# A nanobody against the Pam3 baseplate plug protein gp18

Target, the gp18 domain-containing plug protein of the cyanophage Pam3 baseplate (possibly one domain of it): MATIIPFNQSPTANFQFEATFDGKSYIVIVTWNLFGQRFYVNIYDTTGVLILSMPMIGSPDTKDISLTAGYFTTKLVYRVKSNNFEVI

Starting binder, a nanobody numbered sequentially along the chain: QVQLVESGGGLVQAGDSLRLSCAASGRTSSINNMAWFRQAPGKEREFVAAILWYGGLTYYADSVRGRFTISKDNAKNTVNLRMNSLKSEDTAIYYCAALVPFRNIYIDDPDNYDYWGQGTQVTVSS

Predicted starting complex, target first:
């Protein structure tokens, strides 16, 4: 089942959402990195331990570029045209 | 049904420190985020700091980063804001806010918070 989380990019805002990866709940924080001048996706477990942090690389509608690749089987994809995260 | 009461405001000199507290009562087990906002005369309410999930994650406005510290005392159901190196620009009414229940939100947007305290005045003189 795909979960859709809207995110309209704002350089001054921190966005939080909960998502399930590989059957467990995680907290995702989207932040603007002033040094790199791009959004970062930061995934924490429910105890506040950082699991991964990576640039928010967008995906076209026809290709999944997973932000969780190498860490989880569940994909986290940001769709550039629709400004949505998808949890696949 | 959450009530928030701020305390600790006052008149201080530039460079001084203050500690604000926000006491939560009612159905406090449902609180997922606590935040401080402030409003100076003639200005819109602005984000100061937030503490998320289990007290482990904290976020700060750029104007206060490195000077202010938000913390949560789960035993007392309070959230504290320790303010160091105060400046005249920090003069404002400080409001405590709570998010109940967890939602996908912009952490620094006051419109996303459900419960608000009545505010406590902080005045920093030079």
């Amino acid at each position: 089942m795909a979960t859709i989380i809207p995110f309209n990019q704002s350089p001054t805002a921190n966005f939080q959402f909960e998502a399930t990866f590989d059957g467990k709940s995680y907290i995702v924080i989207v932040t603007w990195n002033l040094f790199g001048q791009r959004f970062y996706v930061n995934i924490y477990d429910t105890t506040g331990v950082l699991i991964l942090s990576m640039p928010m690389i967008g995906s076209p509608d026809t290709k999944d570029i997973s932000l969780t690749a190498g860490y989880f089987t569940t994909k986290l994809v940001y769709r550039v045209k629709s400004n949505n995260f998808e949890v696949i | 049904q959450v009530q928030l009461v701020e305390s600790g405001g006052g008149l201080v000199q530039a460079g001084d420190s203050l500690r604000l507290s926000c006491a939560a009562s009612g159905r406090t087990s449902s609180i997922n985020n606590m935040a401080w906002f402030r409003q100076a005369p003639g200005k819109e309410r602005e984000f100061v700091a937030a503490i998320l999930w289990y007290g482990g994650l904290t976020y700060y406005a750029d104007s206060v980063r490195g000077r202010f510290t938000i913390s949560k005392d789960n035993a007392k159901n309070t959230v504290n804001l320790r303010m160091n190196s105060l400046k005249s620009e920090d003069t404002a009414i400080y409001y405590c806010a709570a998010l109940v229940p967890f939602r996908n939100i912009y952490i620094d947007d006051p419109d996303n918070y459900d419960y608000w305290g009545q505010g406590t005045q902080v005045t920093v003189s030079s």

Every structure here, and every gain, loss or tie in binding, was computed; none was measured.

## The site and the starting contacts

The modelled site centered on the target stretch N14 to E18, with F7, I27, I29 and Y44 adding greasy surface nearby. The binder's CDR3 ran along it: the backbones of I105 and I107 hydrogen-bonded to those of Q16 and N14, and R103 added a backbone hydrogen bond to Q16. Y106 nestled among F7, A13 and F15, its side chain hydrogen-bonding to the backbone of N8. F102 covered Q16, F17, E18 and I27, while N104 lay on F15 and F17. From CDR2, L57 met Y44, Y59 met I29 and Y54 met T46. In CDR1, N33 hydrogen-bonded to Q16.

Each variant below was built on the running best and replaced it only if predicted to bind more tightly.

## CDR3 along F15 and F17

The first variant combined N33H in CDR1 with N104L, Y106F and D108Y in CDR3. N33, N104 and Y106 made the contacts just described; D108 only grazed T12 and N14. In silico, the variant's affinity declined sharply relative to the running best. The model could not place the new side chains reliably. One plausible cost was Y106F, since phenylalanine lacks the hydroxyl needed for a side-chain hydrogen bond to N8.

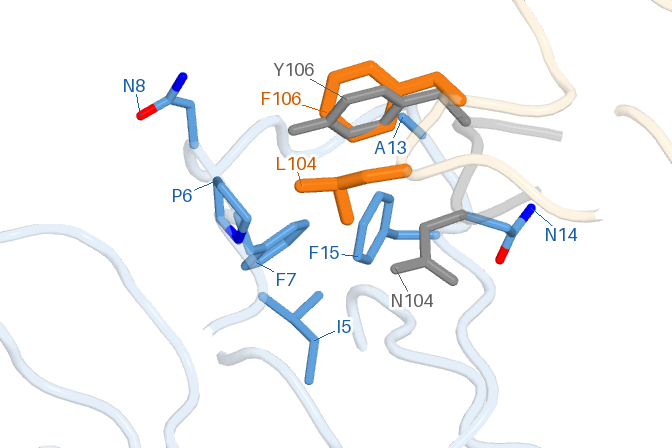
Close-up of N104L and Y106F on the earlier pose, near target residues F7, A13 and F15, with old side chains gray, new ones orange and the target blue. Throughout, dashed lines are the polar contacts of just the one model drawn; only those that persist from model to model count as bonds in the text.

The next variant carried L57P in CDR2 and L99I, F102Y and I107S in CDR3. L57 had rested on Y44, F102 on F17 and its neighbors, and I107 on N14 and Q16; L99 was at the margin, near Q16. If these four are engineered into this binder, the target is predicted to find it a much looser partner. No dependable new contacts emerged. I107S probably hurt by trading a greasy side chain for a small polar one.

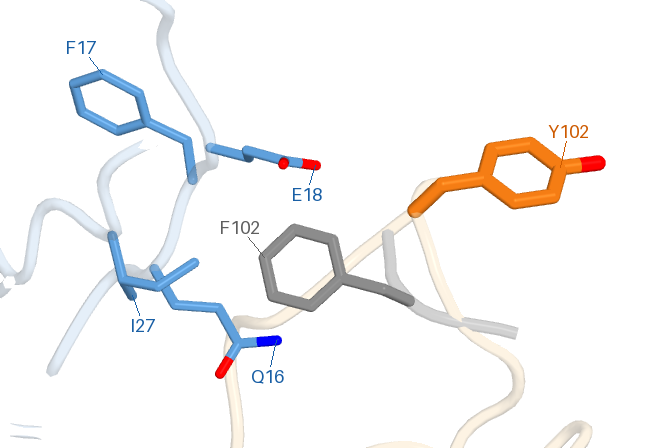
Close-up of F102Y on the earlier pose, with target residues Q16, F17, E18 and I27.

A smaller variant paired F102Y with D108E, altering the ring over F17 and I27 and the acid at the edge of T12 and N14. For F102Y with D108E, the model expected binding to fall, though less drastically than for the two variants before it. The new positions were again uncertain. The tyrosine hydroxyl may have suited the greasy F17 and I27 poorly, but D108E could have contributed.

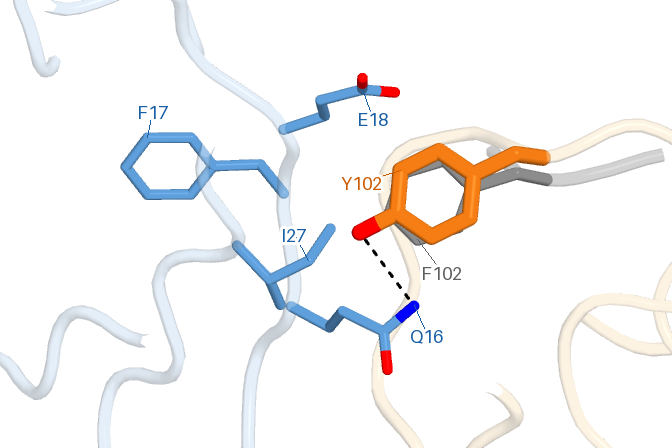
Close-up of F102Y beside target residues Q16, F17, E18 and I27.

## CDR1, CDR2 and CDR3 around Q16 and E18

N33Q, L52R, F102G and N104P came next. N33 hydrogen-bonded to Q16, L52 in CDR2 merely skirted Q16 and I29, F102 covered F17 and I27, and N104 lay on F15 and F17. Predicted binding by this variant surpassed that of the running best, so all four were carried forward. Q33 kept the bond to Q16, R52 formed a salt bridge with E18, and P104 reached I5 as well as F15 and F17. G102 touched nothing steadily, and the R103 backbone bond was lost. Opposite charges at R52 and E18 offer a likely reason, although the four replacements cannot be separated.

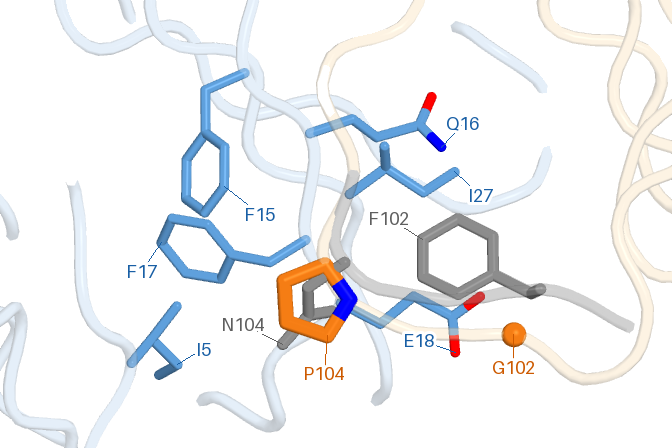
Close-up of N104P and F102G near target residues I5, F15, F17 and I27.

On that background, N32L in CDR1 joined G55A and L57K in CDR2 and I107V in CDR3. N32 now hydrogen-bonded to E18, L57 lay against I27, Y44 and G48, and I107 had added I29 to its contacts; G55 sat lightly by T46 and T47. In silico, the variant's affinity declined steeply relative to the running best. Its contacts could not be resolved with confidence. L57K likely put a charge where the target offers greasy surface, and N32L gave up a side chain able to hydrogen-bond to E18.

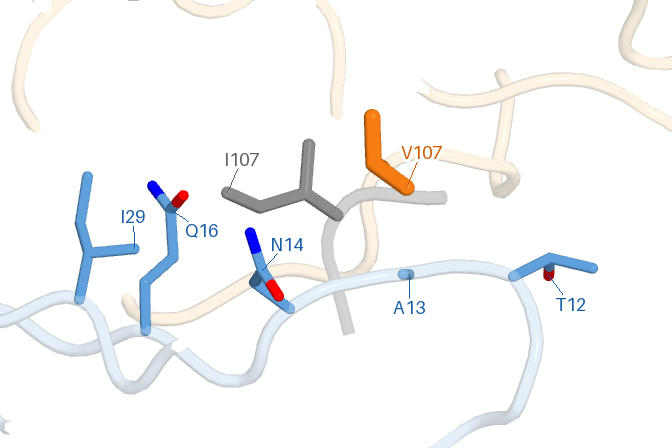
Close-up of I107V near target residues N14, Q16 and I29.

The following variant held G55S, I105T, Y106R and I107P. G55 remained at the edge of T46 and T47, I105 and I107 supplied the backbone bonds to Q16 and N14, and Y106 filled its place by F7, A13 and F15. If all four are engineered in, the target is predicted to find the binder a far looser partner. The model settled on no trustworthy arrangement. Proline is generally a poor fit for backbone pairing, so I107P is one suspect among several.

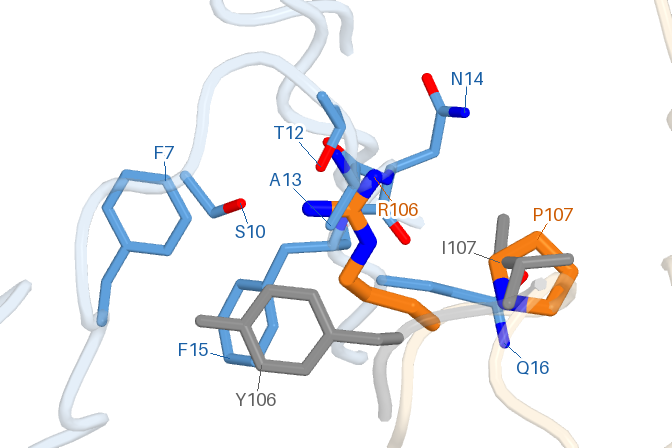
Close-up of Y106R and I107P on the earlier pose, near target residues F7, N14, F15 and Q16.

## CDR2 beside Y44 and T46, with Y106

Y54G, G55S and L57D altered CDR2, and D108Y altered CDR3. Y54 and G55 had only glancing contact with the T46 region, L57 lay on I27, Y44 and G48, and D108 grazed T12, A13 and N14. For this variant, the model expected binding to fall heavily. The new side chains had no reliable positions. The acid of L57D was probably unwelcome against I27 and Y44.

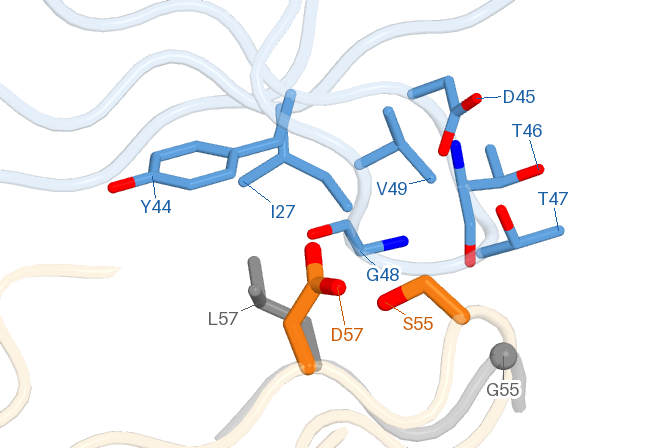
Close-up of L57D and G55S on the earlier pose, with target residues I27, Y44, T46 and G48.

P104Q, I105Q, Y106I and D108H then changed four CDR3 positions. P104 touched I5, F15 and F17; I105 held the backbone bond to Q16; Y106 combined ring packing with its bond to N8; D108 stayed peripheral. Predicted binding by this variant trailed far behind that of the running best. Its interface could not be modelled with confidence. P104Q likely placed a polar group against greasy residues, while Y106I removed both ring and hydroxyl.

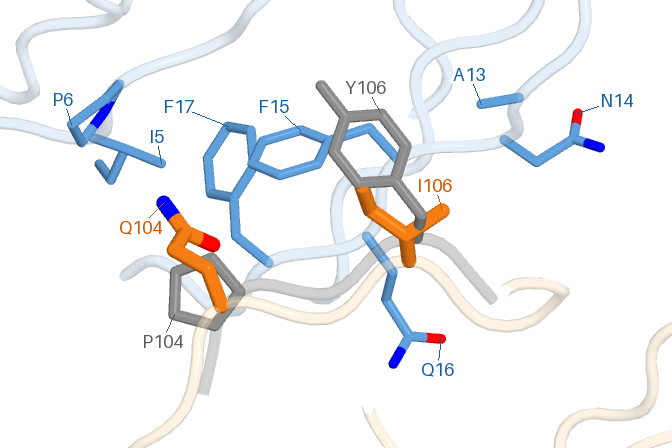
Close-up of P104Q and Y106I on the earlier pose, near target residues I5, F15 and F17.

Another variant joined Y54S, G55S and L57T in CDR2 with Y106L in CDR3. The first two positions had only light contact around T46, whereas L57 covered I27 and Y44, and Y106 sat by F7, A13 and F15 while bonded to N8. In silico, its affinity declined greatly relative to the running best. No firm contacts could be assigned. Leucine at 106 is greasy but cannot supply tyrosine's hydroxyl, a probable part of the loss.

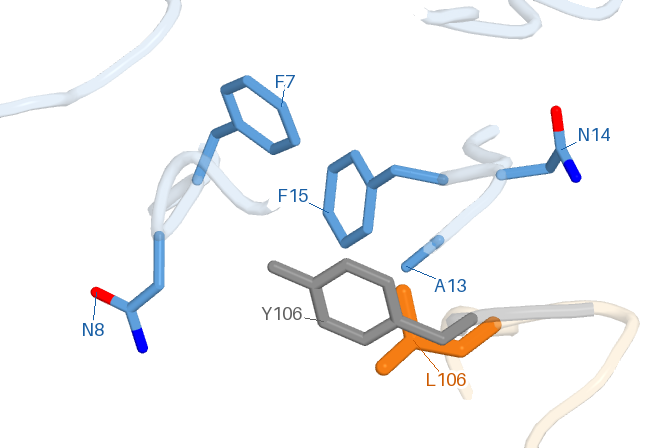
Close-up of Y106L on the earlier pose, with target residues F7, N8, A13 and F15.

L57N and Y59N, both in CDR2, formed a two-replacement variant. L57 lay on I27, Y44 and G48, while Y59 came only lightly near N14. If both are engineered in, the target is predicted to find the binder a much looser partner. The model gave no secure view of either asparagine. Replacing greasy leucine with a polar side chain is the likelier problem, though the pair was not separated.

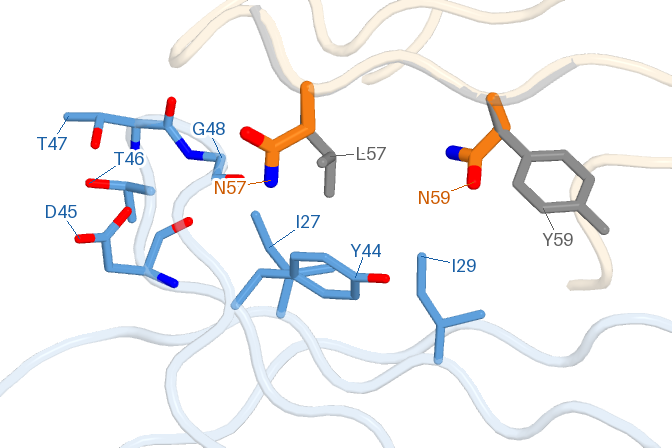
Close-up of L57N and Y59N on the earlier pose, near target residues I27, I29, Y44 and T46.

## Position 52 by E18 and CDR3 by F7

R52H and Y54S followed in CDR2. R52 had a salt bridge to E18 and contact with I27; Y54 only brushed T46. For R52H with Y54S, the model expected binding to rise, and both were carried forward. H52 hydrogen-bonded to E18 and kept its contact with I27, while S54 had no steady partner. The smaller histidine still met both neighbors, but the contacts do not explain why the pair gained.

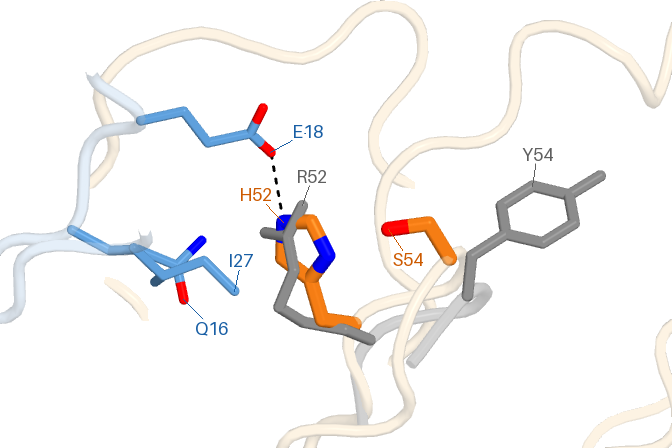
Close-up of R52H and Y54S, with target residues Q16, E18 and I27.

I105L and Y106A were tried on this new background. I105 kept its backbone bond to Q16, and Y106 now reached S10 as well as F7, A13 and F15, still bonded to N8. Predicted binding by the variant trailed far behind that of the running best. Neither new residue had a dependable position. Alanine is too small to replace tyrosine's ring and has no hydroxyl, which probably mattered, though I105L was also present.

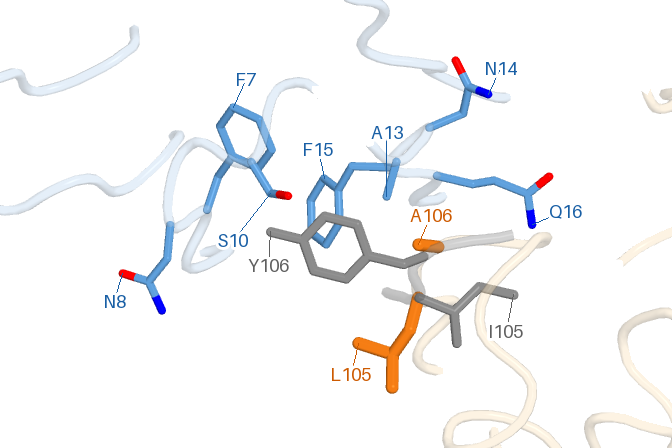
Close-up of Y106A and I105L on the earlier pose, near target residues F7, N8, F15 and Q16.

G55S and L57M in CDR2 accompanied R103L and P104L in CDR3. G55 lay at the fringe of T46 and T47, L57 covered I27 and Y44, R103 had little contact beyond Q16, and P104 met I5, F15 and F17. In silico, the variant's affinity declined markedly relative to the running best. The new contacts were unresolved. Methionine and leucine are both greasy, so polarity at 57 or 104 cannot explain this result.

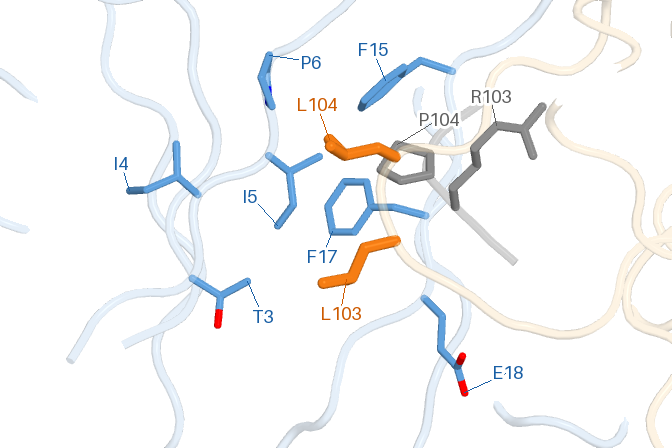
Close-up of P104L and R103L near target residues I5, F15 and F17.

The next combination was G55A, L57P, R103K and Y106S. G55 and R103 were marginal, near T46 and Q16 respectively; L57 had its greasy contacts, and Y106 its place around F7 and F15. If these are engineered in, the target is predicted to find the binder a far looser partner. No arrangement was credible enough to read closely. Serine retains a hydroxyl but not tyrosine's large ring, a likely handicap beside F7 and F15.

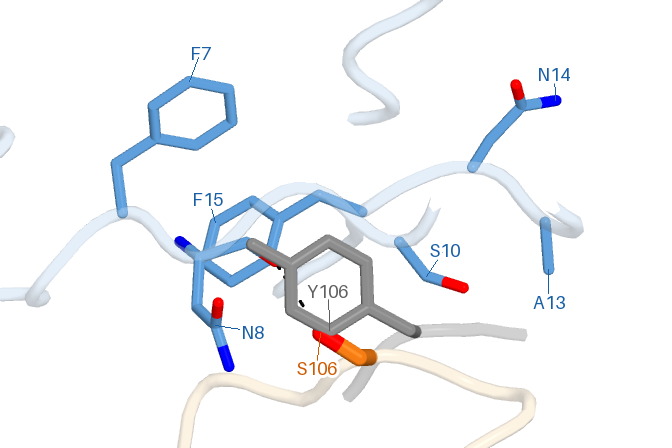
Close-up of Y106S, with target residues F7, N8, A13 and F15.

## CDR1, the CDR2 glycines and the edges of CDR3

Q33Y in CDR1 was combined with G55Q and G56S in CDR2 and I107Q in CDR3. Q33 hydrogen-bonded to Q16, the glycines lay lightly near T46, and I107 paired with N14 while resting on Q16 and I29. For this variant, the model expected binding to fall severely. Its new contacts were too uncertain to interpret. I107Q probably weakened the greasy contact with I29, but the others remain possible causes.

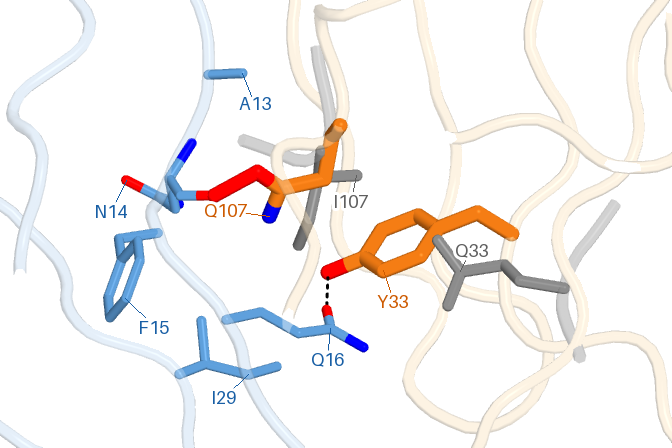
Close-up of I107Q and Q33Y near target residues N14, Q16 and I29.

L57I, Y59F, I105R and Y106H changed both long loops. L57 lay on I27 and Y44; Y59 now packed against N14 and hydrogen-bonded to it; I105 had its backbone bond to Q16, and Y106 its contacts around F7. Predicted binding by the variant trailed that of the running best by a wide margin. The model offered no firm replacement contacts. Y59F removed a hydroxyl that could support the N14 bond, one plausible contribution.

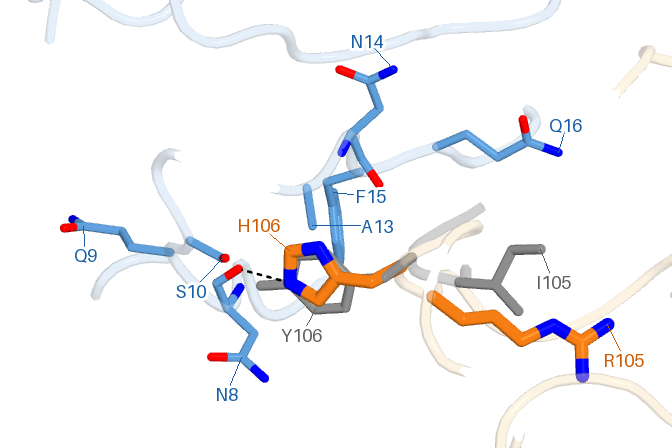
Close-up of Y106H and I105R, with target residues N8, A13, F15 and Q16.

N32Y, Y59A, I107V and D108G touched all three loops. N32 hydrogen-bonded to E18, Y59 engaged N14, I107 paired with N14 and lay on Q16 and I29, and D108 was peripheral. In silico, the variant's affinity declined relative to the running best, a clear but not extreme loss. Y32 packed on E18 without the former bond, A59 lost N14, and H52 lost its bond to E18. V107 kept its backbone bond but no longer reached I29, as its smaller size might suggest.

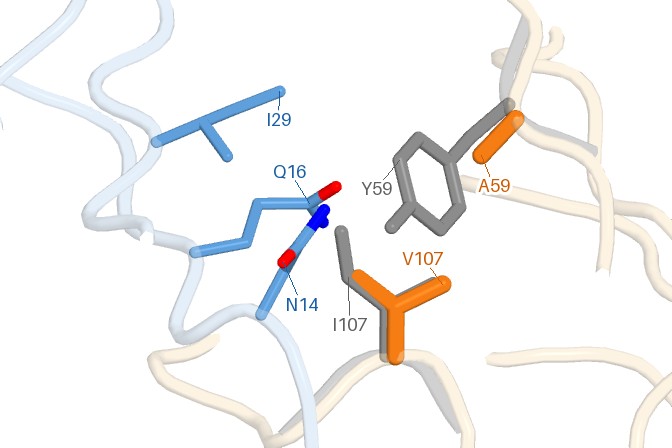
Close-up of I107V and Y59A near target residues N14, Q16 and I29.

G55N and D108Y were paired next. G55 sat beside T46 and T47; D108 skimmed T12, A13 and N14. If both are engineered in, the target is predicted to find the binder a much looser partner. Yet N55 hydrogen-bonded to the backbone of D45 and packed on T46 to G48, while Y108 engaged N14. L57 lost I27 and I107 lost I29, so the larger side chains may have cost greasy contact elsewhere.

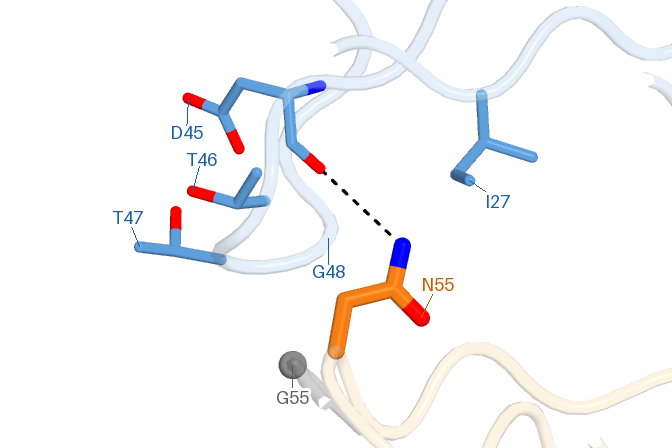
Close-up of G55N, with target residues D45, T46, T47 and G48.

Q33E, H52R, G56D and D111N formed another variant. Q33 hydrogen-bonded to Q16, H52 to E18, G56 brushed T46, and D111 had no steady contact. For this variant, the model expected binding to fall far. E33 kept its bond, R52 made a salt bridge with E18, and D56 paired through its backbone with T47. Losses at G48 and I29 seem modest beside the result; a new negative charge at 33, in the neighborhood of E18, is only a possible cause.

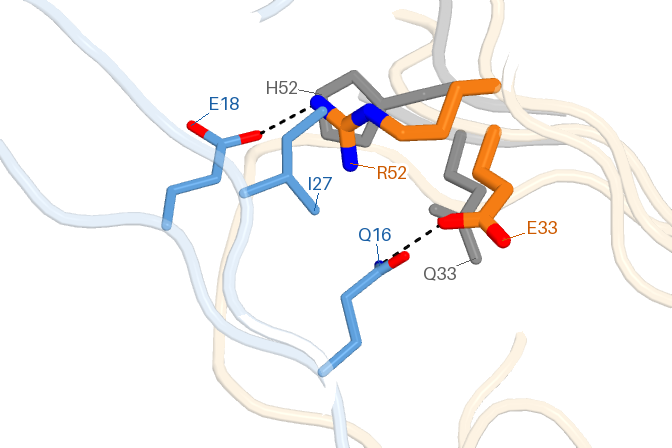
Close-up of H52R and Q33E near target residues Q16, E18 and I27.

## The assembled interface

The overall best was the R52H and Y54S variant, which also carried N33Q, F102G and N104P. It was predicted to bind far more tightly than the starting design, with moderate confidence in its interface.

Final binder: QVQLVESGGGLVQAGDSLRLSCAASGRTSSINQMAWFRQAPGKEREFVAAIHWSGGLTYYADSVRGRFTISKDNAKNTVNLRMNSLKSEDTAIYYCAALVPGRPIYIDDPDNYDYWGQGTQVTVSS

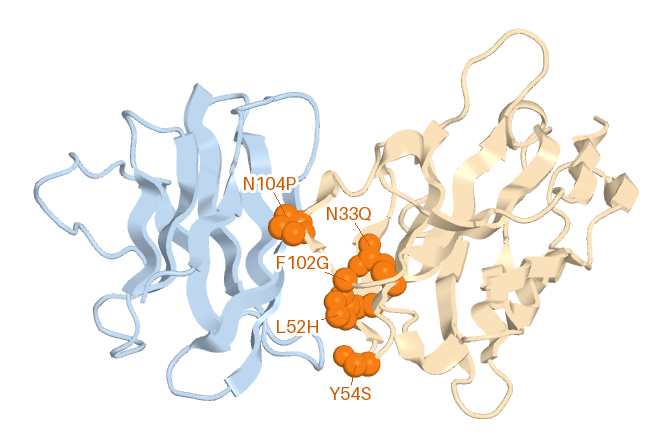
The whole final complex, with the target pale blue, the binder pale orange and the side chains changed from the start shown as orange spheres.

## What this target wants from a binder

The predictions favor a CDR3 that pairs its backbone with N14 and Q16 through positions 107 and 105. Isoleucine is the safest choice at both, although no replacement there was tested alone. Position 106 wants tyrosine: a large ring for F7, A13 and F15, and a hydroxyl for the N8 backbone. Every variant that changed it was predicted to bind much less well, always with other replacements present.

Position 104 favors proline against I5, F15 and F17; variants with leucine or glutamine fared poorly. Glycine at 102 was accepted within a successful combination, while both variants with tyrosine there lost ground. Leucine at 57 suits I27 and Y44. Charged or polar substitutes are best avoided, and even the greasy alternatives appeared only in losing variants.

Near the polar end of the site, N32 and H52 can both hydrogen-bond to E18, and Q33 to Q16. Arginine at 52 also worked in an earlier running best, but its salt bridge did not guarantee the strongest prediction. Tyrosine at 59 is worth keeping for N14. G55, G56 and D108 made little contact, yet every variant altering them lost, so they are poor places to add bulk without testing each change alone. More contacts did not always mean tighter predicted binding.